Researcher: The target is a YdhG-like domain-containing protein from Actinomycetes.

Target sequence: MTTIDELVAGLDDERRETATRLCTLLDSALPEASARVYHGHPVWLDEARPVAGFKPFPRYVTFMIWNAEPIDDTSGTLVPGARMSTVKYAAAEEIDEALVRDWLARSAGVRGA

Starting antibody Fv, numbered sequentially along each chain: VH: QVQLVQSGAEVKKPGSSVKVSCKASGGKYALNDLSWVRQAPGQGLEWMGWIRAVVDQTNYAQKFQGRVIITADESSNTAYMELNSLKSEDTAVYYCAKLFSPGSYSSSSISYLPFGIWGQGTMVTVSS VL: DIVLTQTPLSLPVSLGDQASISCRSSQSLLHISGDNILHWYLQKPGQSPKLLIYKASNRFSGVPDRFSGSGSGTDFTLKISRVEAEDLGVYFCSQNVRSPIVTFGAGTKLELK

Backbone model:
């Protein structure tokens, strides 16, 4: 059973830096969530329900937020999908932590506040 | 340090196309977050679009949607801007430009930083 | 698109004068981080634009301290405390608060009387 720490440690330097930043951010923003490798990539879950996660690729990391309704993202950065919204980060410095925290707060309200 | 060197001046007829190159030297991810900006003689600056080559993403200003194509060749570290169906109003200097990176961690993304590195510009003249 | 309106469009000065240039935005440029995503460039004749001020008030490296930027939300000002000959040219404000979209003001020509 691969842990998040083991998965992240196995990444190349650039992917690992980005993934580590996302882990720190998500642990901080979702303190009540349980985090585990879920369907092959790191996911933060509220009980059994996925909230956010990321999937490393060779040249970027895709960040994912699960949402029942589109998140109001005035930045235009999130790409909406059927059950999740995504953004691709080529480097850790592309992560807008304040914006990600805002997205997570908005998705929490949808989940059943 | 990233440096941007553009192709030379061009003279074009109305209805034709132009393809301007921008070669980046140095810098990690040099073709990610590269923009094209134009300036008609005596006029202001107009953003045309950008490319994030690493994630295979482009975005265009609405004014140029359908006429501009921005591409990258990572093997030569060169980006291209092609503008089709040229009109006399397209006579301008065309710049490639790259976002400034401060080199330190910030709570905001580098995507909200200004253009810190500009190419030298490429004059495109559209005349009969 | 967010429209930036610069005033004045032409600013005649004598060397040593104080100069003030306004940039007004049709929408707020305040990012959720608290930063104002408004930048200033100087373009000298025959040259590419050069960055002066970023995020409303931060001087770029090598820019003399006679340049200062201020403002928040929709109203921004660039000031030059004592105009020197090398300061002559066209000043542009620019915003990218809805990255990747960028818009520019029409420019302010700083020129000798």
């Amino acid at each position: 059973m691969t842990t998040i720490d083991e998965l992240v440690a196995g990444l190349d330097d650039e992917r690992r830096e980005t993934a580590t930043r996302l882990c720190t951010l998500l642990d901080s923003a979702l303190p009540e969530a349980s985090a585990r490798v879920y369907h092959g990539h790191p996911v933060w879950l509220d009980e059994a329900r996925p909230v956010a996660g990321f999937k490393p690729f060779p040249r970027y990391v895709t960040f994912m937020i699960w949402n029942a309704e589109p998140i109001d993202d005035t930045s235009g950065t999130l790409v909406p999908g059927a059950r999740m919204s995504t953004v691709k980060y080529a480097a850790a410095e592309e992560i807008d932590e304040a914006l990600v925290r805002d997205w997570l707060a908005r998705s929490a309200g949808v989940r059943g506040a | 340090q990233v440096q941007l060197v553009q192709s030379g001046a061009e003279v074009k007829k109305p209805g034709s196309s132009v393809k301007v190159s921008c070669k980046a030297s140095g810098g990690k991810y040099a073709l990610n977050d590269l923009s094209w900006v134009r300036q008609a003689p005596g006029q202001g600056l107009e953003w045309m679009g950008w490319i994030r080559a690493v994630v295979d993403q482009t975005n265009y200003a609405q004014k140029f949607q359908g006429r501009v194509i921005i591409t990258a060749d990572e093997s030569s570290n060169t980006a291209y801007m092609e503008l089709n169906s040229l009109k006399s109003e397209d006579t301008a200097v065309y710049y490639c430009a790259k976002l400034f990176s401060p080199g330190s961690y910030s709570s905001s993304s580098i995507s909200y930083l200004p253009f810190g590195i500009w190419g030298q510009g490429t004059m495109v003249t559209v005349s009969s | 698109d967010i429209v930036l309106t610069q005033t004045p469009l032409s600013l005649p000065v004598s060397l040593g004068d104080q100069a003030s240039i306004s940039c007004r935005s049709s929408q707020s440029l305040l990012h959720i981080s608290g930063d104002n995503i408004l930048h200033w460039y100087l373009q000298k004749p025959g040259q590419s634009p050069k960055l002066l001020i970023y995020k409303a008030s931060n001087r770029f490296s090598g820019v003399p301290d006679r340049f200062s930027g201020s403002g928040s939300g929709t109203d921004f000002t660039l000031k030059i405390s004592r105009v020197e000959a090398e300061d002559l040219g066209v000043y542009f404000c620019s915003q990218n608060v809805r990255s990747p979209i960028v818009t520019f003001g029409a420019g302010t020509k700083l020129e000798l009387k």

Modeller: All structures and binding effects here are predicted from computer-generated interfaces, rather than measured.

Researcher: The first trial is heavy p.Tyr29Leu/p.Asn32Thr/p.Ser101Gly/p.Ile110Phe. In CDR-H1, Tyr29 and Asn32 hydrogen-bond to target Glu14 and Glu94, respectively. In CDR-H3, Ser101 grazes target Glu93, and Ile110 rests against Glu93 and Glu94. What happens?

Modeller: Predicted binding is far weaker, so the starting sequence remains the working design. The variant has no reliable placement. Removing hydrogen-bond donors from an acidic surface may hurt, but no single edit can be blamed.

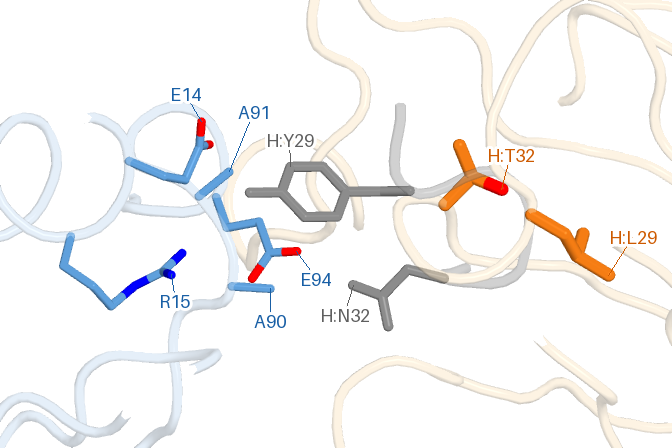
Heavy p.Tyr29Leu/p.Asn32Thr overlaid on the earlier pose near target Glu14 and Glu94, with old side chains gray, new ones orange and target residues blue. These views use one predicted model apiece and draw its polar contacts as dashes; the description keeps to bonds found in a majority of the models.

Researcher: What about heavy p.Asp33Gln, in CDR-H1, where the aspartate makes no consistent target contact?

Modeller: Predicted binding becomes far stronger, and this is the new working design. Gln33 hydrogen-bonds to target Glu94 and lies against it, while heavy Ser107 gains contact with target Glu97. A longer, neutral donor probably suits Glu94 better than another negative charge.

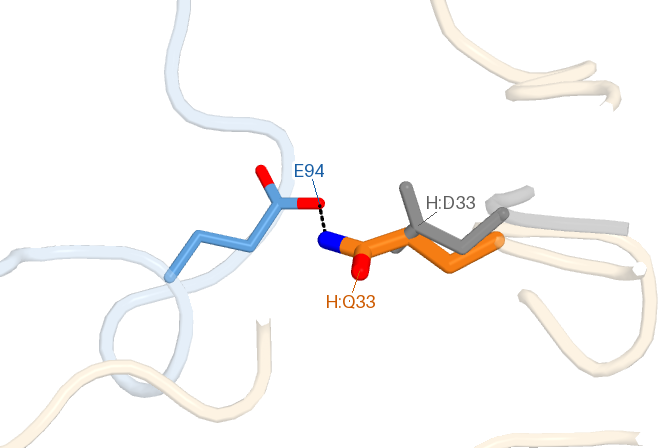
Heavy p.Asp33Gln with target Glu94.

Researcher: Take heavy p.Asn32Asp/p.Arg52Gly/p.Ser107Ile/p.Ile110Leu. Asn32 hydrogen-bonds to target Glu94. Arg52, in CDR-H2, forms a salt bridge with Glu94 and bonds to the target's Lys88 backbone. Ser107 and Ile110 touch target Glu97 and Glu93, respectively, and make backbone hydrogen bonds with them.

Modeller: The set is dropped, with much weaker predicted binding and no dependable pose. Losing a positive partner for Glu94 while adding an acid beside it is a plausible cause, though the CDR-H3 edits could also contribute.

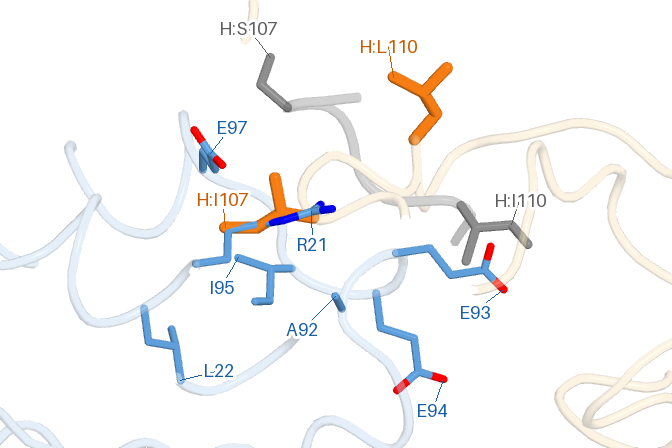
Heavy p.Ser107Ile/p.Ile110Leu overlaid on the earlier pose near target Glu93, Glu94 and Glu97.

Researcher: How does heavy p.Tyr112His fare with light p.His31Tyr? Tyr112, in CDR-H3, leans on target Asp96, and His31, in CDR-L1, hydrogen-bonds to it.

Modeller: The pair gives stronger predicted binding, and both edits carry forward. Heavy His112 only brushes Asp96, but light Tyr31 supplies both a hydrogen bond and close packing. Heavy Lys28 also picks up a salt bridge to target Glu14. The light tyrosine may cover Asp96 better, although this trial cannot separate the edits.

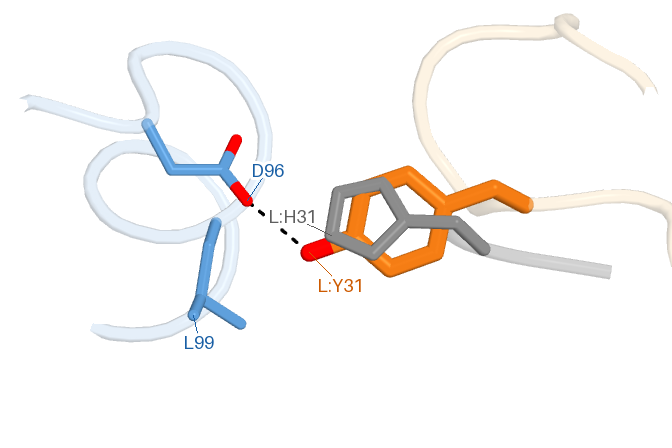
Light p.His31Tyr with target Asp96 and Leu99.

Researcher: Consider heavy p.Tyr29Asn/p.Leu99Pro/p.Ser109Gly with light p.Arg98Gln. Tyr29 now rests against target Glu14 and Ala91. Ser109 bonds to the target's Glu94 backbone and touches Asp96. Heavy Leu99 and light Arg98, in the CDR3 loops, have no stable target contacts.

Modeller: Predicted binding is stronger, and all four join the working design. Asn29 hydrogen-bonds to Glu14, Gly109 skims target residues 93 to 96, and Pro99 and Gln98 still lack stable contacts. Heavy Ser107 loses its packing against target Glu97, but heavy Tyr105 now bonds to target Glu17 and nestles against it and Ala92. Proline and glycine may reshape CDR-H3, though neither is tested alone.

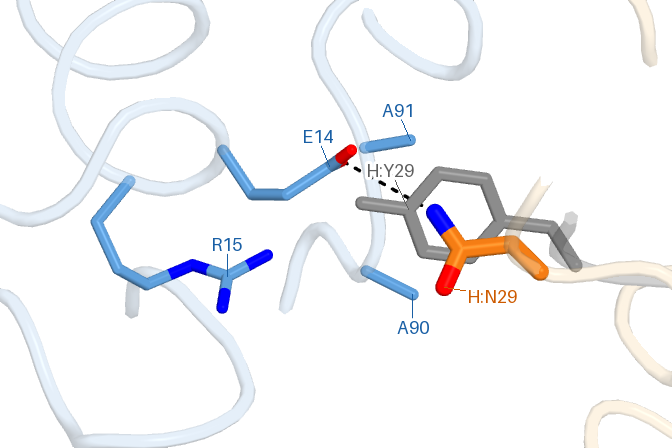
Heavy p.Tyr29Asn with target Glu14, Arg15, Ala90 and Ala91.

Researcher: And heavy p.Arg52Asp/p.Ser107Tyr? Arg52 still engages target Lys88 and Glu94, while Ser107 pairs its backbone with those of target Glu97 and Ala98.

Modeller: Far weaker binding is predicted, so neither edit is kept. No convincing pose emerges. Aspartate would likely repel Glu94, and tyrosine might crowd the close backbone pairing; either could be responsible.

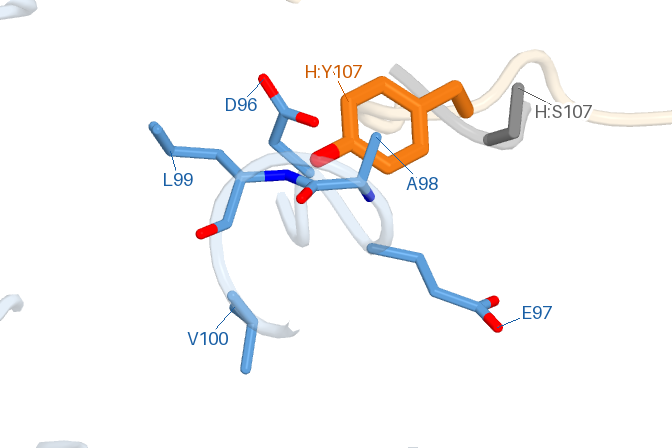
Heavy p.Ser107Tyr overlaid on the earlier pose near target Glu97 and Ala98.

Researcher: Heavy Ser106, in CDR-H3, hydrogen-bonds through its backbone to target Arg21. What does p.Ser106Thr do?

Modeller: Predicted binding hardly changes, and serine stays. Threonine makes the same bond, presumably because an extra side-chain methyl matters little to a backbone contact.

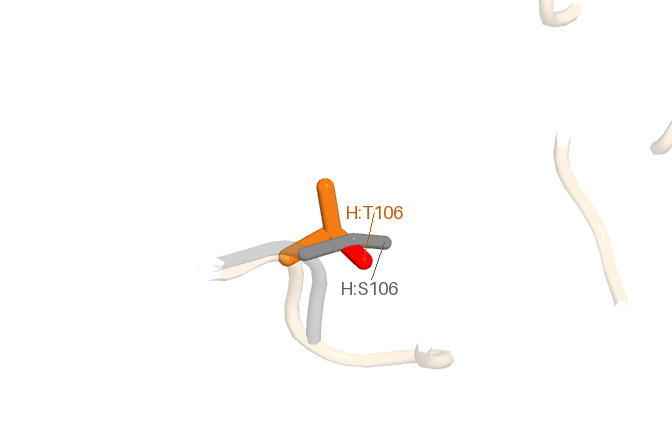
Heavy p.Ser106Thr, with no target residue close enough to be drawn.

Researcher: What of heavy p.Gln33Trp, replacing the glutamine that hydrogen-bonds to target Glu94?

Modeller: It makes predicted binding weaker, so glutamine is retained. Tryptophan bonds to Glu94 and lies against it, and heavy Pro102 gains contact with target Glu93. However, heavy Tyr105 loses its hold on target Glu17 and Glu93. The bulky ring probably preserves the local bond at the cost of shifting CDR-H3.

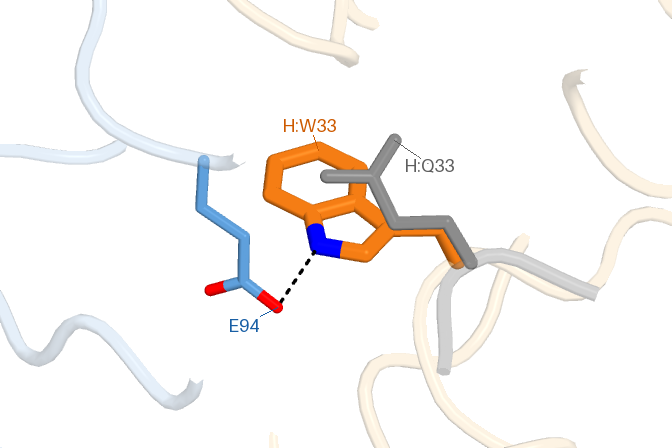
Heavy p.Gln33Trp with target Glu94.

Researcher: Heavy Ile110 sits against target Glu93 and Glu94, with a backbone bond to Glu93. How about p.Ile110Val?

Modeller: Binding is predicted to be about the same, and the working design keeps isoleucine. Valine reproduces those contacts, suggesting that the smaller branched side chain is sufficient.

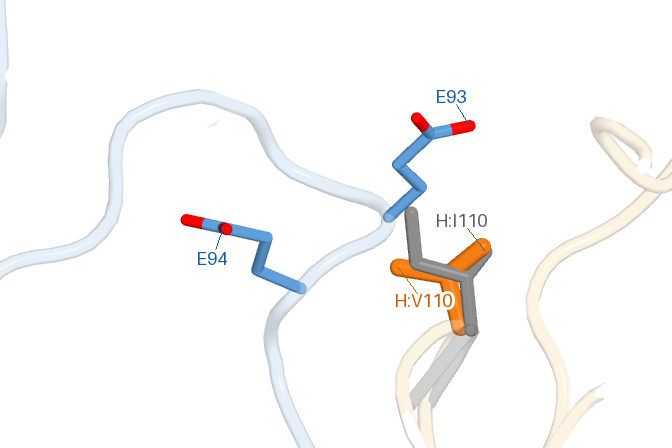
Heavy p.Ile110Val with target Glu93 and Glu94.

Researcher: And heavy p.Ser108Gly, where the CDR-H3 serine only grazes target Asp96?

Modeller: There is no real change in predicted binding, so the edit is left out. Glycine grazes Asp96 too, although heavy Tyr105 loses its packing against target Glu93. The serine hydroxyl seems to contribute little.

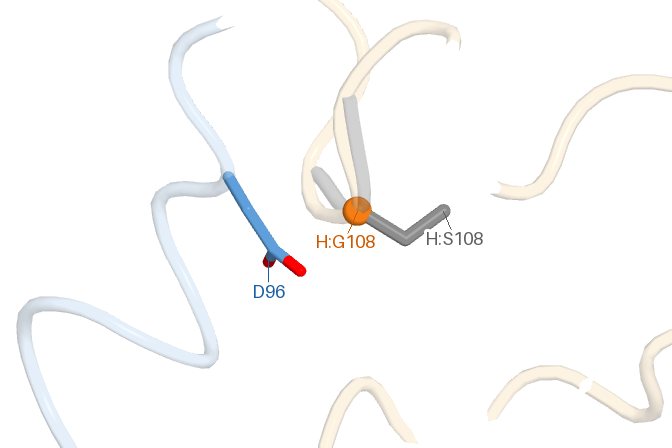
Heavy p.Ser108Gly with target Asp96.

Researcher: Another trial combines heavy p.Ser106Leu/p.Ser108Trp/p.Ile110Phe with light p.Tyr31Asp. Ser106 bonds to target Arg21, Ser108 brushes target Asp96, and Ile110 contacts target Glu93 and Glu94. Light Tyr31 covers Asp96 and hydrogen-bonds to it.

Modeller: Predicted binding comes out much weaker, and the working design stands. Leu106, Trp108 and light Asp31 make no lasting contacts. Phe110 lies against target Thr77, Val87, Tyr89 and Glu94, and heavy Ser111 bonds to Thr77. Heavy Ser101 and Tyr105 lose their bonds to target Glu93 and Glu17. Added bulk may displace the loop, and Asp31 may repel Asp96.

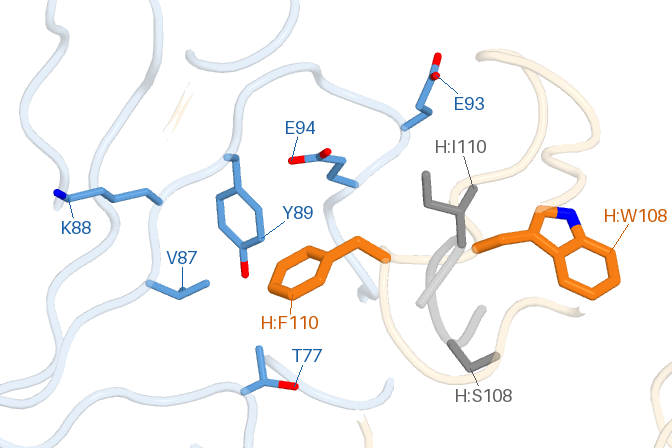
Heavy p.Ile110Phe/p.Ser108Trp, with the old binder overlaid on the new pose, near target Thr77, Val87, Tyr89 and Glu94.

Researcher: What about heavy p.Ser108Lys with light p.Tyr31Phe? Both old residues meet target Asp96, the serine faintly and the tyrosine through its ring and a hydrogen bond.

Modeller: These are set aside, as predicted binding is far weaker. Lys108 only skims target Ile95 and Asp96, forming no salt bridge, and Phe31 skims target Asp96 and Leu99. Heavy Ser107 and Gly109 gain contacts with target Glu97 and Ile95, but heavy Tyr105 lets go of target Glu17 and Arg21. Phenylalanine lacks the hydroxyl that bonds to Asp96, a likely cost, though lysine may also disturb the loop.

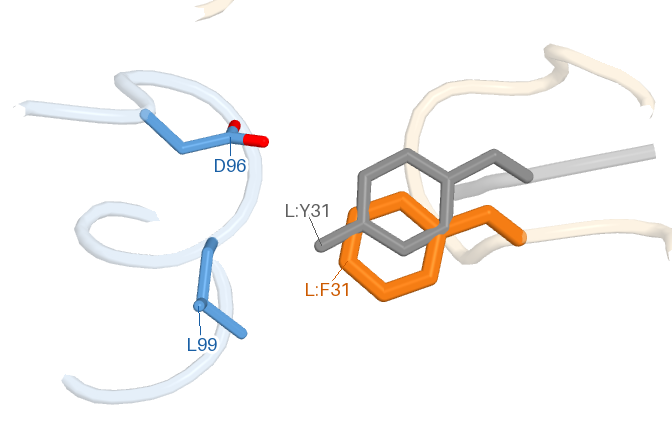
Light p.Tyr31Phe with target Asp96 and Leu99.

Researcher: Take heavy p.Gln33Leu/p.Arg52His/p.Ser108Gly with light p.Tyr31His. Gln33 and Arg52 hold target Glu94, with Arg52 also reaching target Lys88. Ser108 and light Tyr31 meet target Asp96.

Modeller: Weaker predicted binding leaves the working design unchanged. Leu33 makes only slight contact with Glu94. His52 touches and hydrogen-bonds to it, but lacks the salt bridge and the Lys88 bond. Gly108 remains peripheral, and light His31 bonds to Asp96 without the packing. Heavy Asn32 and Ser106 lose their hydrogen bonds, and light Ile32 leaves target Leu99. Since the glycine alone is neutral, the thinner network around Glu94 and Asp96 is the likelier cause.

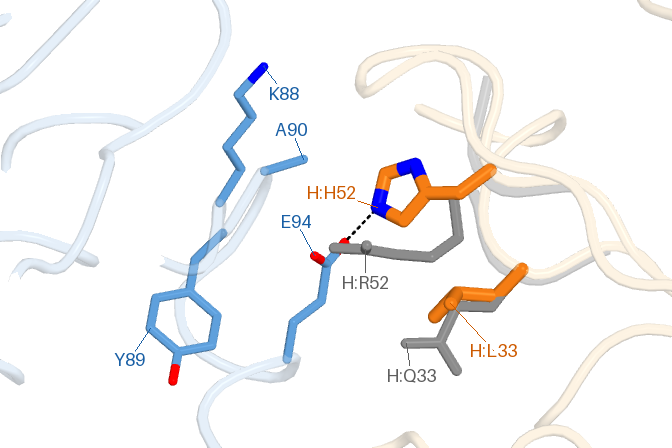
Heavy p.Arg52His/p.Gln33Leu with target Lys88, Tyr89, Ala90 and Glu94.

Researcher: Heavy Val54, in CDR-H2, rests against target Arg59 and Ala90. What comes of p.Val54Arg?

Modeller: Predicted binding stays roughly level, and valine remains. Arginine forms a salt bridge with target Glu14 and still touches Arg59, but brings its charge close to both that residue and target Arg15. Attraction and repulsion may cancel.

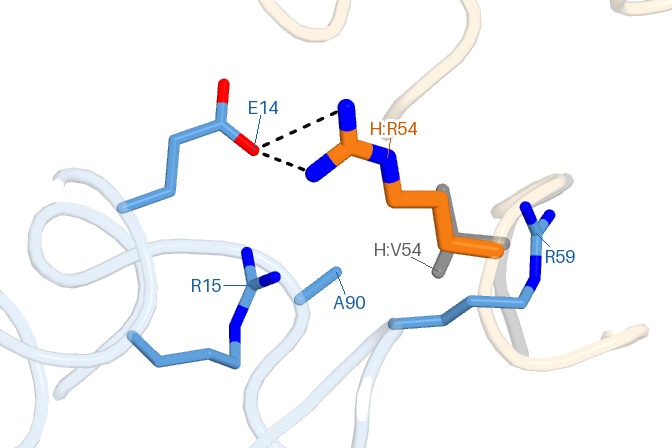
Heavy p.Val54Arg with target Glu14, Arg15, Arg59 and Ala90.

Researcher: And light p.Gln98Arg, restoring the original CDR-L3 residue where glutamine has no regular target contact?

Modeller: The reversal leaves predicted binding essentially unchanged and is not adopted. Arginine makes no regular contact either, which suggests that the earlier gain came from the heavy edits accompanying light p.Arg98Gln.

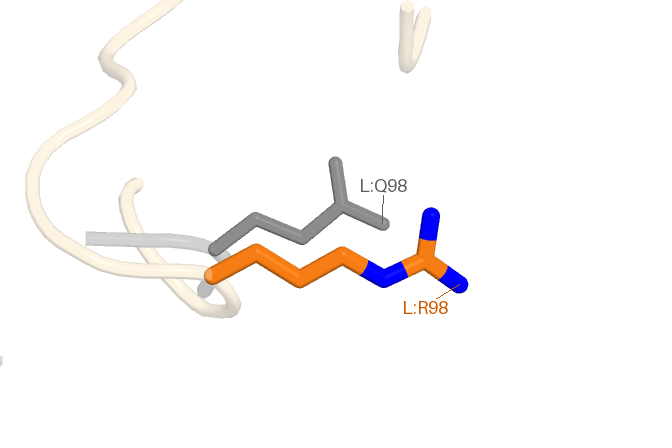
Light p.Gln98Arg, with no target residue close enough to be drawn.

Researcher: Which design is best overall?

Modeller: The one carrying heavy p.Tyr29Asn/p.Asp33Gln/p.Leu99Pro/p.Ser109Gly/p.Tyr112His and light p.His31Tyr/p.Arg98Gln. Its predicted binding is far stronger than at the start, and its interface is modelled with confidence.

Its sequence is: VH: QVQLVQSGAEVKKPGSSVKVSCKASGGKNALNQLSWVRQAPGQGLEWMGWIRAVVDQTNYAQKFQGRVIITADESSNTAYMELNSLKSEDTAVYYCAKPFSPGSYSSSGISHLPFGIWGQGTMVTVSS VL: DIVLTQTPLSLPVSLGDQASISCRSSQSLLYISGDNILHWYLQKPGQSPKLLIYKASNRFSGVPDRFSGSGSGTDFTLKISRVEAEDLGVYFCSQNVQSPIVTFGAGTKLELK

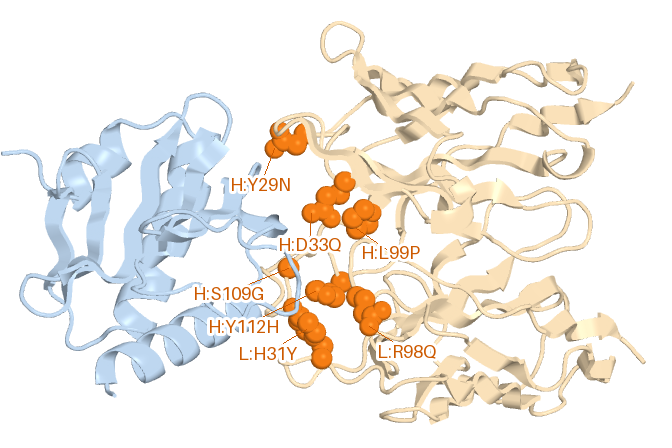
The whole final complex, with the target pale blue, the binder pale orange and side chains that differ from the start as orange spheres.

Researcher: So what does this target want from a binder?

Modeller: The predictions favor hydrogen-bond donors facing its acidic residues. Target Glu94 is central, held by heavy Asn32, Gln33 and positively charged Arg52. Target Asp96 suits the ring and hydroxyl of light Tyr31, while target Glu14, Glu17 and Glu93 accept bonds from heavy Asn29, Tyr105 and Ser101, respectively.

In CDR-H3, they favor small residues at 106 to 109 and isoleucine or valine at 110, preserving backbone bonds to target Arg21, Glu93, Glu97 and Ala98. Nonpolar packing comes from heavy Val54 and Val55, around target Arg59, Tyr60, Lys88 and Ala90, and from light Ile32 against target Ala98, Leu99 and Asp102. Heavy Glu74, in the framework, pairs with target Arg59.

They disfavor aspartate or tryptophan at heavy 33. Evidence from combined edits also argues against losing heavy Arg52 or light Tyr31, placing acids beside Glu94 or Asp96, and crowding CDR-H3. An added contact brings no predicted gain if it comes with nearby like charges or dislodges a neighboring loop.